The target is the DUF6881 domain-containing protein from Cohnella, and the binder is a nanobody, with both chains numbered straight through from their first residue.

Target sequence: MFIKVIWFHQFVEEPVLLYSELDCERYEIRKIEFFRNNKVGFASEEIECADTALGSQPVPKLTEINKNNEFYGIEISKDEFEVIWKDTLDKLK

Starting nanobody: QVQLVESGGGSVQAGGSLRLSCAASGVLSNIYGMGWFRQAPGKQREFVAAINLETGTTYYADSVKGRFTITRDNAKNTMYLQMDSLKPEDTAVYYCNAKLSPFSSPKSGYWGQGTQVTVSS

Co-folded model of the target and the binder:
Amino acid sequence: MFIKVIWFHQFVEEPVLLYSELDCERYEIRKIEFFRNNKVGFASEEIECADTALGSQPVPKLTEINKNNEFYGIEISKDEFEVIWKDTLDKLK
Amino acid sequence: QVQLVESGGGSVQAGGSLRLSCAASGVLSNIYGMGWFRQAPGKQREFVAAINLETGTTYYADSVKGRFTITRDNAKNTMYLQMDSLKPEDTAVYYCNAKLSPFSSPKSGYWGQGTQVTVSS
Repeated sequence: MFIKVIWFHQFVEEPVLLYSELDCERYEIRKIEFFRNNKVGFASEEIECADTALGSQPVPKLTEINKNNEFYGIEISKDEFEVIWKDTLDKLK
Repeated sequence: QVQLVESGGGSVQAGGSLRLSCAASGVLSNIYGMGWFRQAPGKQREFVAAINLETGTTYYADSVKGRFTITRDNAKNTMYLQMDSLKPEDTAVYYCNAKLSPFSSPKSGYWGQGTQVTVSS
């Protein structure tokens, strides 16, 4: 399952846009975090970049996430996630 | 803006128990969850337990399930970790942590200074 979440906040060190791949129990398999200063972090089981790492807790369902106006989350296709994932890795080379 | 203060660490024989406390103060309205991480010498910091502050749902690392219990006292803004049946491999510095979202990376959020737990065989 692949999701995109926009997070509206004023914190300096938290991401504003998140892309996540989740397993069947909603644990993170891959994630990409975009920050205010064009900083990008990403993580998978094999690699981590910046301060981004896979969480140890399941990600709530989108219906629960979207109850808080702070967040706007949607399900996305695998193809959309893969494009963002590849672009992120290529820009760091 | 948020301060976390751990207490209750110490030394204990294998099979013993300890109770850690984490008192939170400051601007607490943005805290999504609280939890415990630990770090042994030469190892990466690892997740131990967490609690969602809205729902009360708890989560545990497999290595501590059935032995550790996380609870909280909303009136005192204090989180507790009851550690039973302690093993030498539980020896570590234990850190209290507060997260701002369910998406926060393990390294993000507010952190306490840590409290040492030492379990002798």

Every pose, contact, gain and loss below is a computational estimate, not a laboratory measurement.

### Step 1: p.Lys107His and p.Gly109Leu

What happens when the CDR3 substitutions p.Lys107His and p.Gly109Leu are made together in the starting nanobody?

Computed binding goes down, so neither is kept. In the starting design, binder Lys107 lies against target Asp51, while Gly109 sits at the edge of Glu14. With both changes, the model finds no dependable placement for the nanobody. Lysine's positive charge suits acidic Asp51, and histidine, usually neutral, probably suits it less. The pair was tested together, so Leu109 may share the blame.

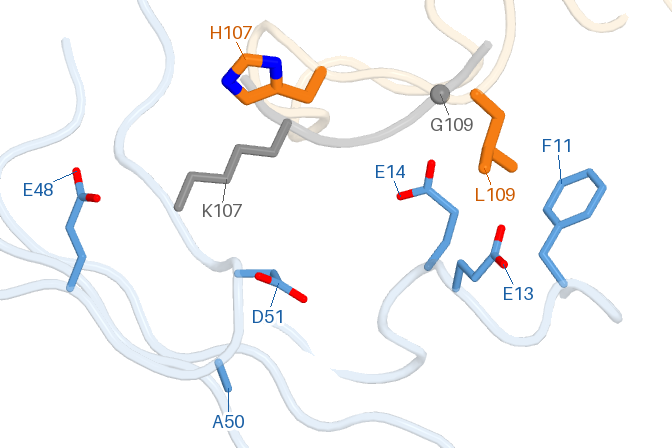
Close-up of p.Lys107His and p.Gly109Leu, with the old side chains in gray, the new ones in orange and target residues, including Glu14 and Asp51, in blue. The close-ups each come from a single predicted structure, whose polar contacts are dashed; some don't hold up in repeat predictions, and the text doesn't count them.

### Step 2: p.Tyr59Phe, p.Leu100Pro and p.Phe103Leu

How does the starting nanobody respond to p.Tyr59Phe in CDR2 with p.Leu100Pro and p.Phe103Leu in CDR3?

The modelled interface deteriorates, and the starting nanobody remains the best design so far. Phe59 still rests on target Gln57 and Pro58, as Tyr59 did, and Pro100 still meets Trp7, Phe11 and Glu14. The visible losses are at 103: Leu103 keeps Val5, Leu18 and Phe71 but gives up Val59, Ile65 and a backbone hydrogen bond to Lys31. Those losses may explain part of the drop, though three changes came together.

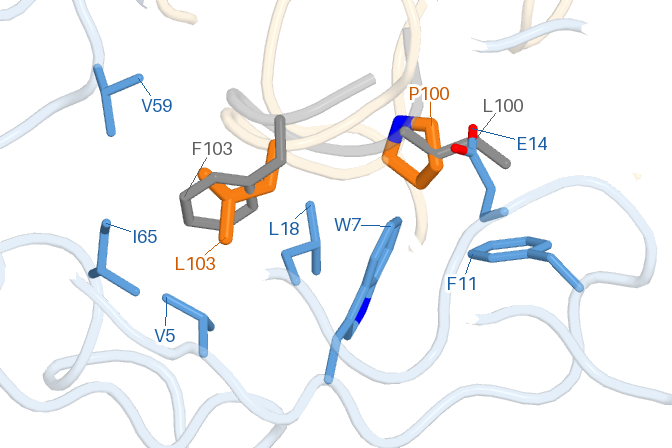
Close-up of p.Phe103Leu and p.Leu100Pro beside target residues Val5, Trp7, Phe11, Leu18 and Ile65.

### Step 3: p.Ser105Leu and p.Lys107Leu

Can two CDR3 positions turn greasy at once, through p.Ser105Leu and p.Lys107Leu?

The pair is far less likely to bind, by the model, and is dropped. Binder Ser105 had a hydrogen bond to target Glu33, and Lys107 lay against Asp51. Leucine can neither form a side-chain hydrogen bond nor carry a charge, so it is probably a poor partner for these two acidic residues. No reliable pose remains to show where the leucines would go.

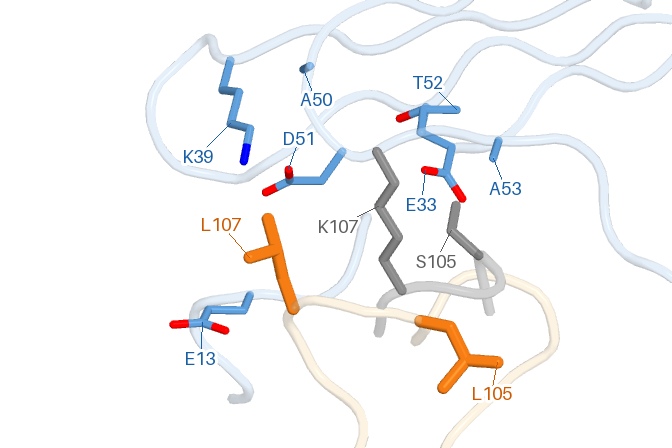
Close-up of p.Ser105Leu and p.Lys107Leu, laid onto the earlier design's pose, near target residues Glu33, Asp51, Thr52 and Ala53.

### Step 4: p.Pro102Gly and p.Phe103Val

What do p.Pro102Gly and p.Phe103Val, neighbors in CDR3, do to the starting nanobody?

Together they are predicted to weaken binding severely, and the best design so far stands. Pro102 covered target Pro60. Phe103 reached Val5, Leu18, Val59, Ile65 and Phe71, with a backbone hydrogen bond to Lys31. The variant has no trustworthy pose. Glycine has no side chain with which to cover Pro60, which may be part of the problem; the effect of Val103 cannot be separated here.

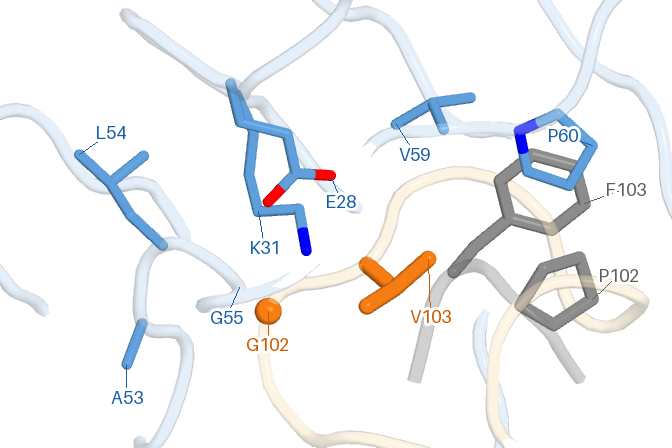
Close-up of p.Phe103Val and p.Pro102Gly with target residues Lys31, Ala53, Val59 and Pro60.

### Step 5: p.Asn30His and p.Ser104Ala

Do p.Asn30His in CDR1 and p.Ser104Ala in CDR3 help or hurt?

The modelled interface improves, and both substitutions are carried forward. His30 lies against target Phe11, just as Asn30 did. Ala104 stays at the edge of Lys31 but leaves the fringe of Glu14. Histidine may suit Phe11 better because its ring is aromatic, yet the listed contacts hardly change and do not really account for the gain.

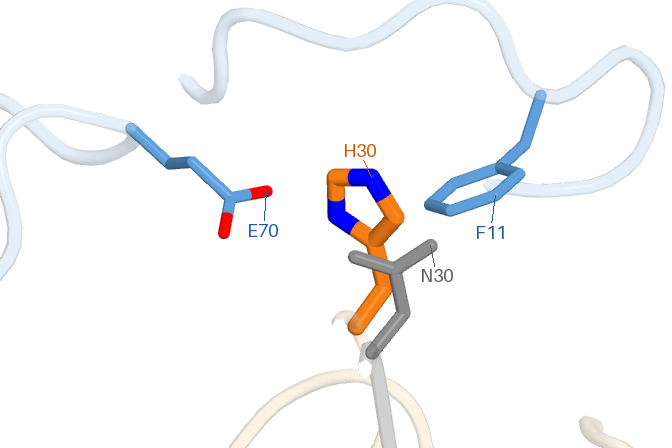
Close-up of p.Asn30His with target residues Phe11 and Glu70.

### Step 6: p.His30Asn and p.Phe103Gly

The best design so far now has His30 and Ala104. What if p.His30Asn restores the original CDR1 residue while p.Phe103Gly empties a CDR3 position?

Computed binding goes down steeply, and the pair is rejected. Before the change, His30 rested on target Phe11, and Phe103 on Val5, Leu18, Ile65 and Phe71, with a backbone hydrogen bond to Lys31. Afterwards no pose is convincing. Asn30 was workable in the starting design, so the loss of the whole side chain at 103 is the likelier cause, though not an isolated one.

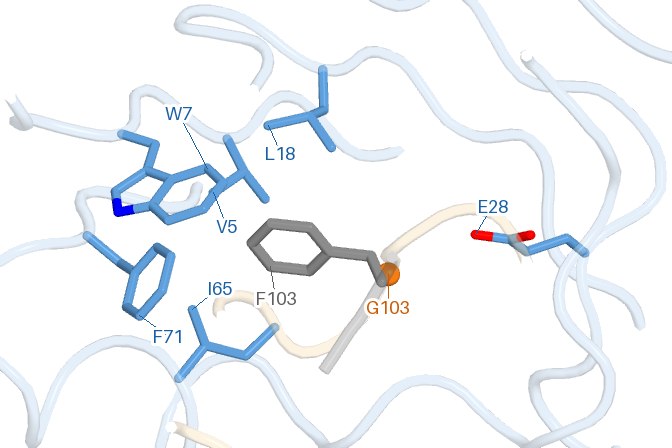
Close-up of p.Phe103Gly with target residues Val5, Trp7, Leu18, Ile65 and Phe71.

### Step 7: p.Tyr59His and p.Ser105Val

How do p.Tyr59His in CDR2 and p.Ser105Val in CDR3 fare together?

They are predicted to diminish binding greatly, so the best design so far is unchanged. His59 keeps Tyr59's contacts with target Gln57 and Pro58. Ser105, by contrast, had hydrogen bonds to Lys31, Glu33 and the backbone of Ala53, and touched Thr52; Val105 only meets Ala53. Nearby, binder Pro106 loses Ala53 and Leu54. Valine's side chain cannot hydrogen-bond, which plausibly explains much of the fall.

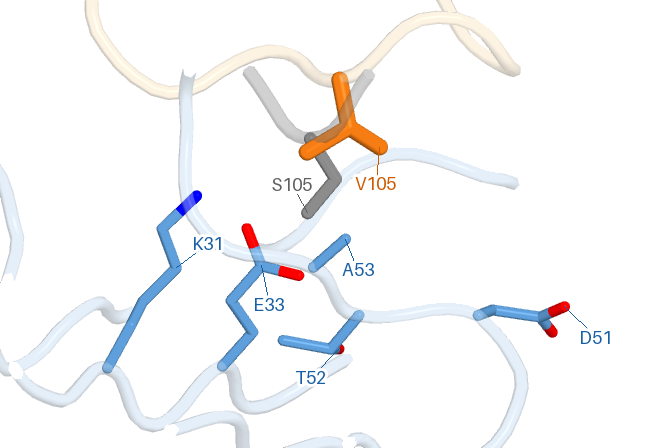
Close-up of p.Ser105Val with target residues Lys31, Glu33, Asp51, Thr52 and Ala53.

### Step 8: p.Ala104Asp and p.Ser105Trp

Would an acid and a large aromatic residue work side by side in CDR3, as p.Ala104Asp and p.Ser105Trp?

By the model, this version is much less likely to bind, and it goes no further. Ala104 sat at the margin of target Lys31, while Ser105 had its hydrogen bonds to Lys31, Glu33 and the backbone of Ala53. The variant yields no dependable pose. Tryptophan is far bulkier than serine and may not fit this polar spot. Whatever Asp104 might offer Lys31, it does not rescue the pair.

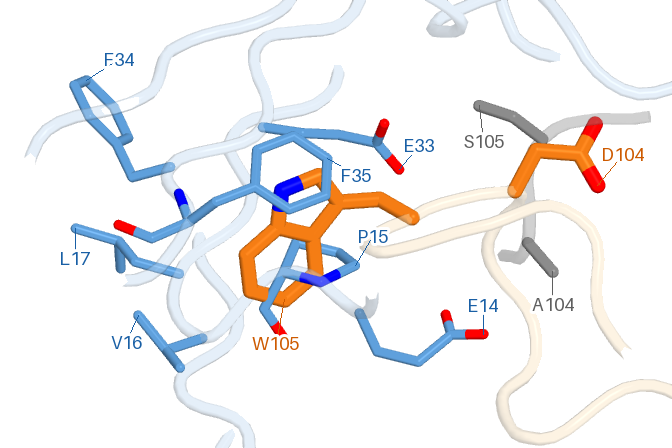
Close-up of p.Ser105Trp and p.Ala104Asp, laid onto the earlier design's pose, with target residues Glu14, Pro15, Leu17 and Glu33.

### Step 9: p.Tyr32Phe and p.Ser101Arg

What follows from p.Tyr32Phe in CDR1 and p.Ser101Arg in CDR3?

The modelled interface deteriorates, and both are discarded. Yet the contacts look richer. Tyr32 only skirted target Pro60, whereas Phe32 rests on Phe71. Arg101 keeps Ser101's contacts with Trp7 and Phe71, adds Pro15, and forms salt bridges with Glu14 and Glu33. The contacts do not explain the result; a longer list of them is no guarantee of stronger predicted binding.

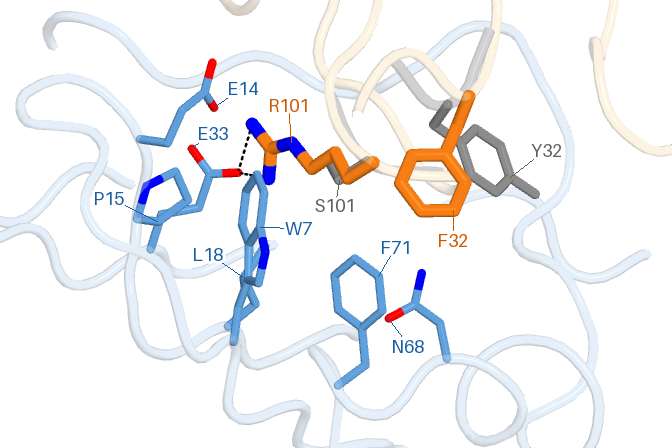
Close-up of p.Ser101Arg and p.Tyr32Phe with target residues Trp7, Glu14, Pro15, Glu33 and Phe71.

### Step 10: p.Gly33Tyr, p.Thr55Asn and p.Lys99Leu

Three positions without steady target contacts change at once: p.Gly33Tyr in CDR1, p.Thr55Asn in CDR2 and p.Lys99Leu in CDR3. Does it matter?

It does: the trio is predicted to boost binding and is carried forward. Tyr33 now lies on target Gln57, and Asn55 hydrogen-bonds to Glu64, a sensible match between a polar side chain and an acid. Leu99 still has no steady contact. Elsewhere, Tyr32 reaches Phe71, Phe37 reaches Ser56, and Glu54 hydrogen-bonds to Asn68. Phe103 loses its backbone hydrogen bond to Lys31 and its contacts with Ile65 and Phe71. The gain belongs to the trio, not to any one member.

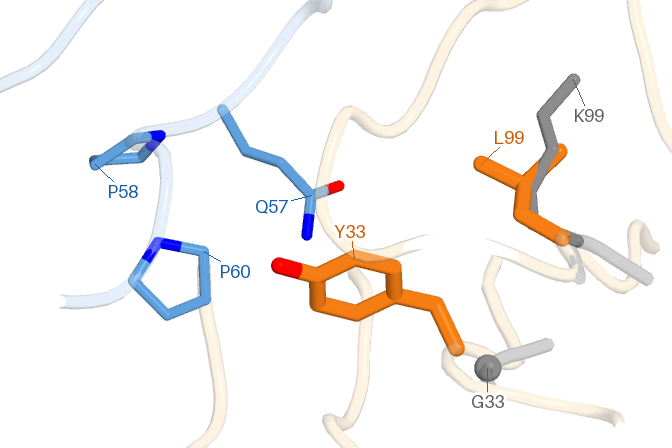
Close-up of p.Gly33Tyr and p.Lys99Leu with target residues Gln57, Pro58 and Pro60.

### Step 11: p.Pro102Arg and p.Phe103Gly

In this new background, what do p.Pro102Arg and p.Phe103Gly do in CDR3?

Computed binding goes down by a wide margin, and neither is retained. Pro102 was resting on target Pro60, Ile65 and Phe71, and Phe103 on Ile3, Val5, Leu18, Lys31 and Val59. No credible pose survives. A charged arginine is probably unwelcome on the largely nonpolar surface that Pro102 covered, but the missing side chain at 103 could matter as much.

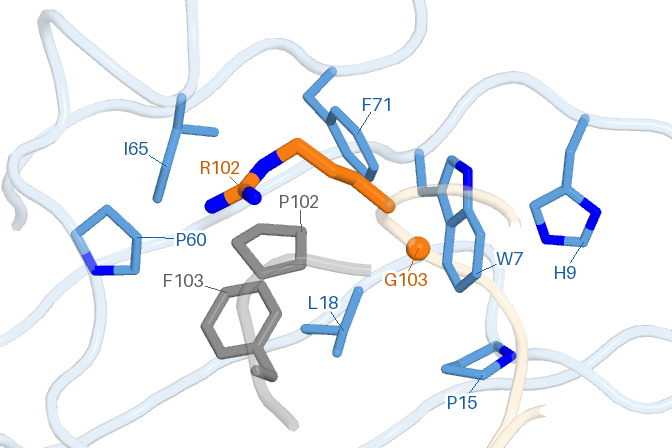
Close-up of p.Phe103Gly and p.Pro102Arg, laid onto the earlier design's pose, with target residues Leu18, Pro60, Ile65 and Phe71.

### Step 12: p.Tyr32Trp and p.Ala104Gly

Does a larger ring in CDR1, p.Tyr32Trp, pay off alongside p.Ala104Gly in CDR3?

No; the pair is predicted to weaken binding, and the best design so far remains that of Step 10. Trp32 spreads from Phe71 alone to target Pro60, Glu64, Ile65, Asn68 and Phe71. Gly104 swaps contact with Gln57 for a backbone-to-backbone hydrogen bond with Gly55, and Tyr33 gains one to the backbone of Pro58. Against that, His30 leaves Phe11, Glu54 loses its hydrogen bond to Asn68, and Leu100 leaves Glu14. Perhaps the bulkier tryptophan gains locally at its neighbors' expense.

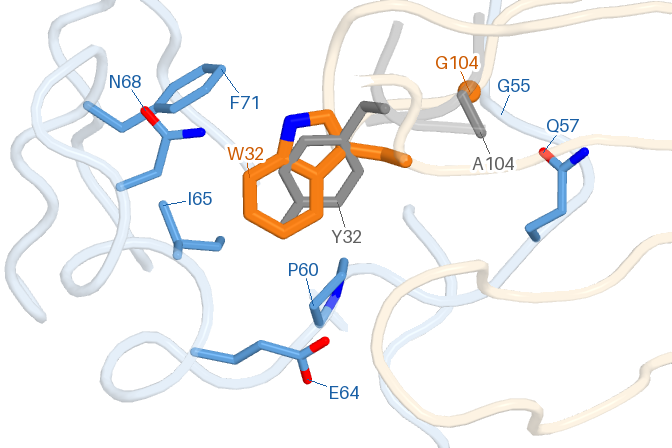
Close-up of p.Tyr32Trp and p.Ala104Gly with target residues Gly55, Gln57, Pro60, Ile65 and Phe71.

### Step 13: p.Tyr32Gly, p.Asn55Asp and p.Ala104Ile

What is the combined effect of p.Tyr32Gly in CDR1, p.Asn55Asp in CDR2 and p.Ala104Ile in CDR3?

The modelled interface deteriorates badly, and all three are dropped. Tyr32 had lain on target Phe71, Asn55 had hydrogen-bonded to Glu64, and Ala104 had touched Gln57. The model offers no firm pose in their place. Asp55 would bring a negative charge toward acidic Glu64, a likely source of repulsion, though the trio cannot be untangled.

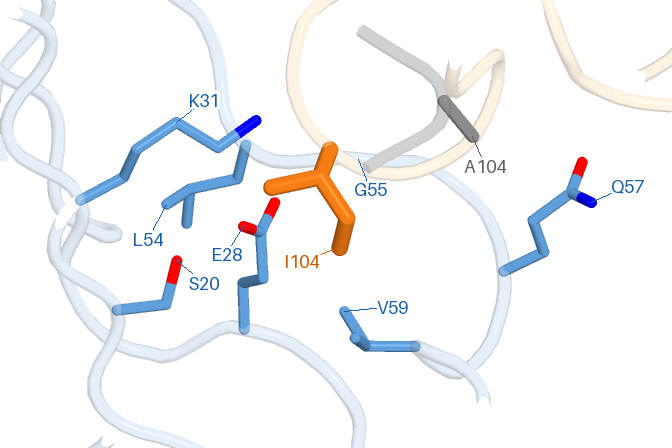
Close-up of p.Ala104Ile, laid onto the earlier design's pose, with target residues Lys31, Leu54, Gly55, Gln57 and Val59.

### Step 14: p.Tyr33Arg, p.Leu100Ser and p.Pro106Thr

Can p.Tyr33Arg in CDR1 be tolerated with p.Leu100Ser and p.Pro106Thr in CDR3?

This combination is far less likely to bind, by the model, and is set aside. Tyr33 had rested on target Gln57, Leu100 on Trp7, Phe11 and Glu14, and Pro106 on Ala53. None of these contacts can be placed reliably afterwards. Serine is smaller and more polar than leucine, so it probably covers Trp7 and Phe11 poorly; the other two changes may also contribute.

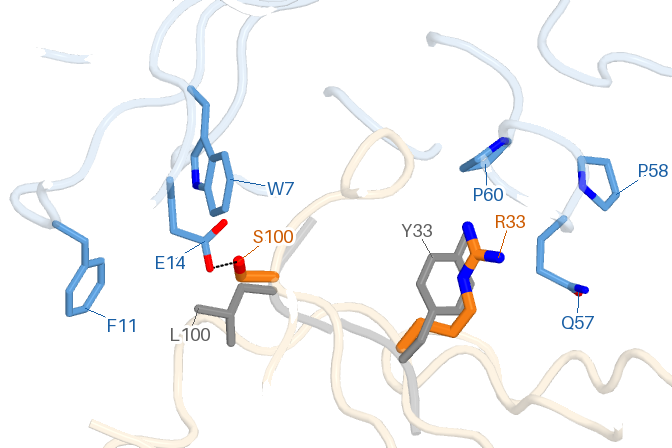
Close-up of p.Leu100Ser and p.Tyr33Arg with target residues Trp7, Phe11, Glu14, Gln57 and Pro58.

### Step 15: p.Phe103Val and p.Ser105Asn

What if CDR3 takes p.Phe103Val together with p.Ser105Asn?

The pair is predicted to strengthen binding by a large margin, and both are carried forward. Val103 keeps target Leu18 and Val59 but gives up Ile3, Val5 and Lys31. Ser105 had only grazed its surroundings; Asn105 hydrogen-bonds to Glu33 and to the backbone of Asp51 and Ala53, and touches Thr52. Ala104 adds backbone hydrogen bonds to Lys31 and Gly55, and Lys107 reaches Thr52. Tyr33 and Phe47 leave Gln57, and Phe37 leaves Ser56. Asparagine's polar side chain, longer than serine's, plausibly drives much of the gain, though Val103 arrived with it.

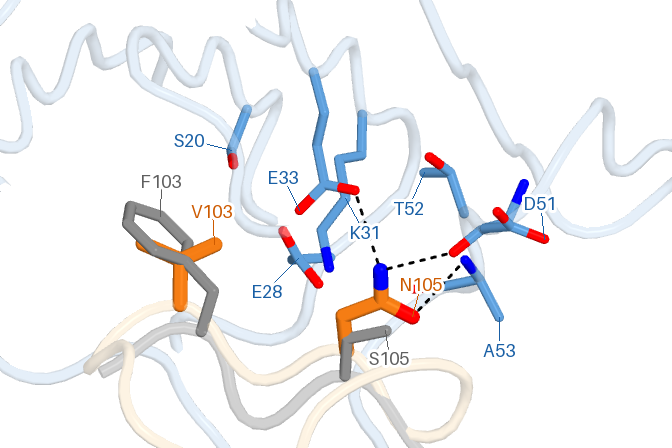
Close-up of p.Phe103Val and p.Ser105Asn with target residues Lys31, Glu33, Asp51, Thr52 and Ala53.

### Step 16: p.Tyr33Glu, p.Pro102Leu and p.Pro106Thr

With Val103 and Asn105 in place, how do p.Tyr33Glu in CDR1 and p.Pro102Leu and p.Pro106Thr in CDR3 perform?

Computed binding goes down heavily, so none is adopted. Tyr33 skirted target Gln57, Pro58 and Pro60; Pro102 rested on Pro60, Ile65 and Phe71; Pro106 met Ala53. The altered nanobody has no dependable pose. Leucine is nonpolar like proline, so greasiness alone may not be enough at 102, but the contacts cannot say which change does the damage.

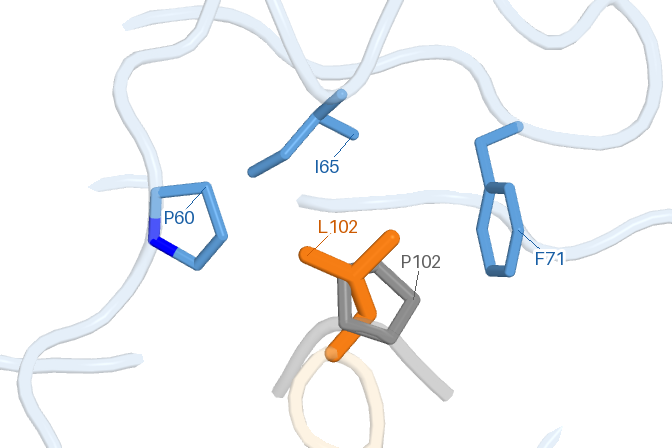
Close-up of p.Pro102Leu with target residues Pro60, Ile65 and Phe71.

### Step 17: p.Tyr33Leu and p.Tyr59Gly

Can two tyrosines be given up, through p.Tyr33Leu in CDR1 and p.Tyr59Gly in CDR2?

The change is predicted to diminish binding drastically, and the best design so far keeps both tyrosines. Tyr59 lay on target Gln57 and Pro58, with Tyr33 at the fringe of the same stretch and of Pro60. No clear pose is left. Glycine has no side chain to cover Gln57 and Pro58, a probable part of the loss, with Leu33's share unknown.

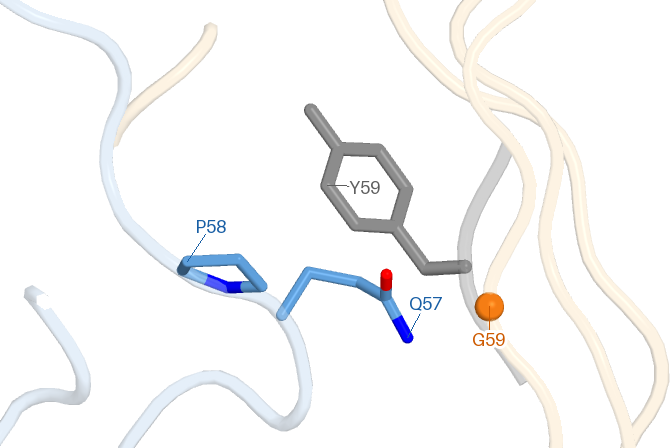
Close-up of p.Tyr59Gly with target residues Gln57 and Pro58.

### Step 18: p.Pro102Trp and p.Val103Tyr

Do larger aromatic residues suit the middle of CDR3, as p.Pro102Trp and p.Val103Tyr?

The modelled interface deteriorates severely, and the pair is refused. Pro102 was resting on target Pro60, Ile65 and Phe71, and Val103 on Leu18 and Val59. The variant cannot be placed with any assurance. Tryptophan is much larger than proline and may not fit the same space; Tyr103 could also be at fault.

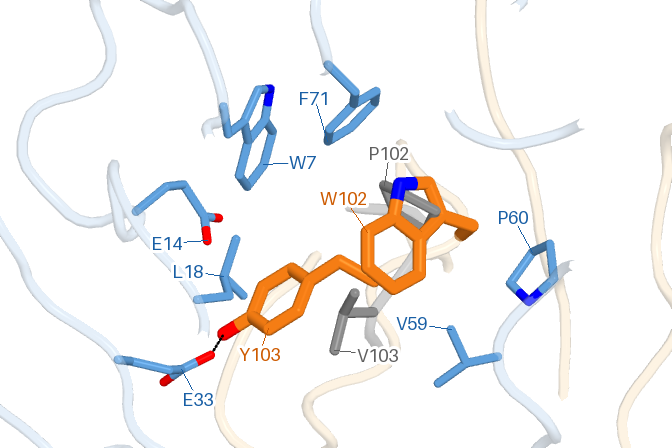
Close-up of p.Val103Tyr and p.Pro102Trp with target residues Leu18, Val59, Pro60 and Phe71.

### Step 19: p.Pro102Asn and p.Ser108Tyr

What becomes of the best design so far with p.Pro102Asn and p.Ser108Tyr in CDR3?

It becomes much less likely to bind, by the model, and both are turned down. Pro102 had its contacts with target Pro60, Ile65 and Phe71, while Ser108 merely fringed Glu14. A reliable pose is again missing. Polar asparagine is probably a weaker match for that nonpolar surface, although Tyr108 was not tested separately.

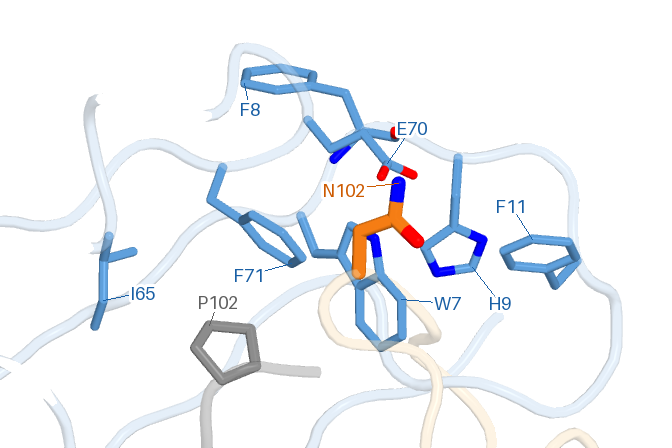
Close-up of p.Pro102Asn, laid onto the earlier design's pose, with target residues Trp7, Phe11, Ile65 and Phe71.

### What this target wants from a binder

The overall best is the Step 15 design, predicted to bind far better than the starting nanobody. It differs by His30, Tyr33, Asn55, Leu99, Val103, Ala104 and Asn105.

Final nanobody: QVQLVESGGGSVQAGGSLRLSCAASGVLSHIYYMGWFRQAPGKQREFVAAINLENGTTYYADSVKGRFTITRDNAKNTMYLQMDSLKPEDTAVYYCNALLSPVANPKSGYWGQGTQVTVSS

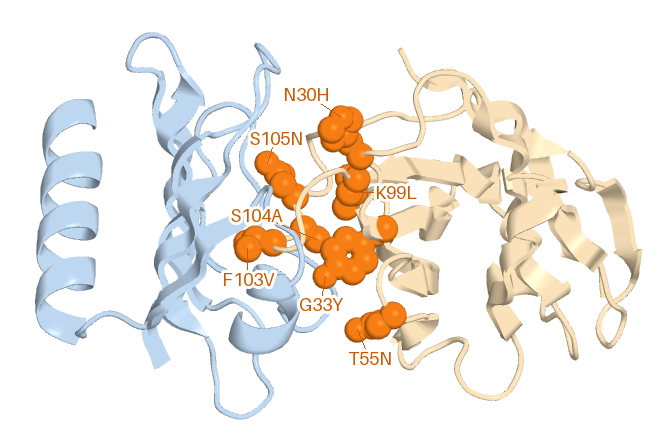
The whole final complex, with the target in pale blue, the binder in pale orange and the side chains that differ from the start as orange spheres.

The predictions favor a CDR3 that alternates nonpolar and polar contacts. Leu100 covers target Trp7 and Phe11, and Pro102 covers Pro60, Ile65 and Phe71. Proline looks hard to replace: glycine, arginine, leucine, tryptophan and asparagine all appear in failed combinations. Position 103 wants a nonpolar side chain, but which one depends on its surroundings. Phenylalanine served early and valine later, while valine also appeared in an early failure, and glycine failed twice.

Position 105 wants a compact polar side chain. Asparagine, reaching Glu33 and the backbone of Asp51 and Ala53, is favored over serine, whereas leucine, valine and tryptophan all came with steep losses. Lys107 suits the acidic Glu48 and Asp51; neither histidine nor leucine held up there. Pro106, on Ala53, is best left alone, since threonine failed twice in company.

Around CDR3, the predictions favor tyrosine at 32 and 59, facing Phe71 and the Gln57–Pro58 stretch, and His30 beside Phe11. Asn55 looks preferable to aspartate near Glu64. What to avoid, then, is glycine where a side chain covers the target, greasy residues facing its acids, and bulk at 104 or 105. Most substitutions were tested in company, so these are leanings, not proofs.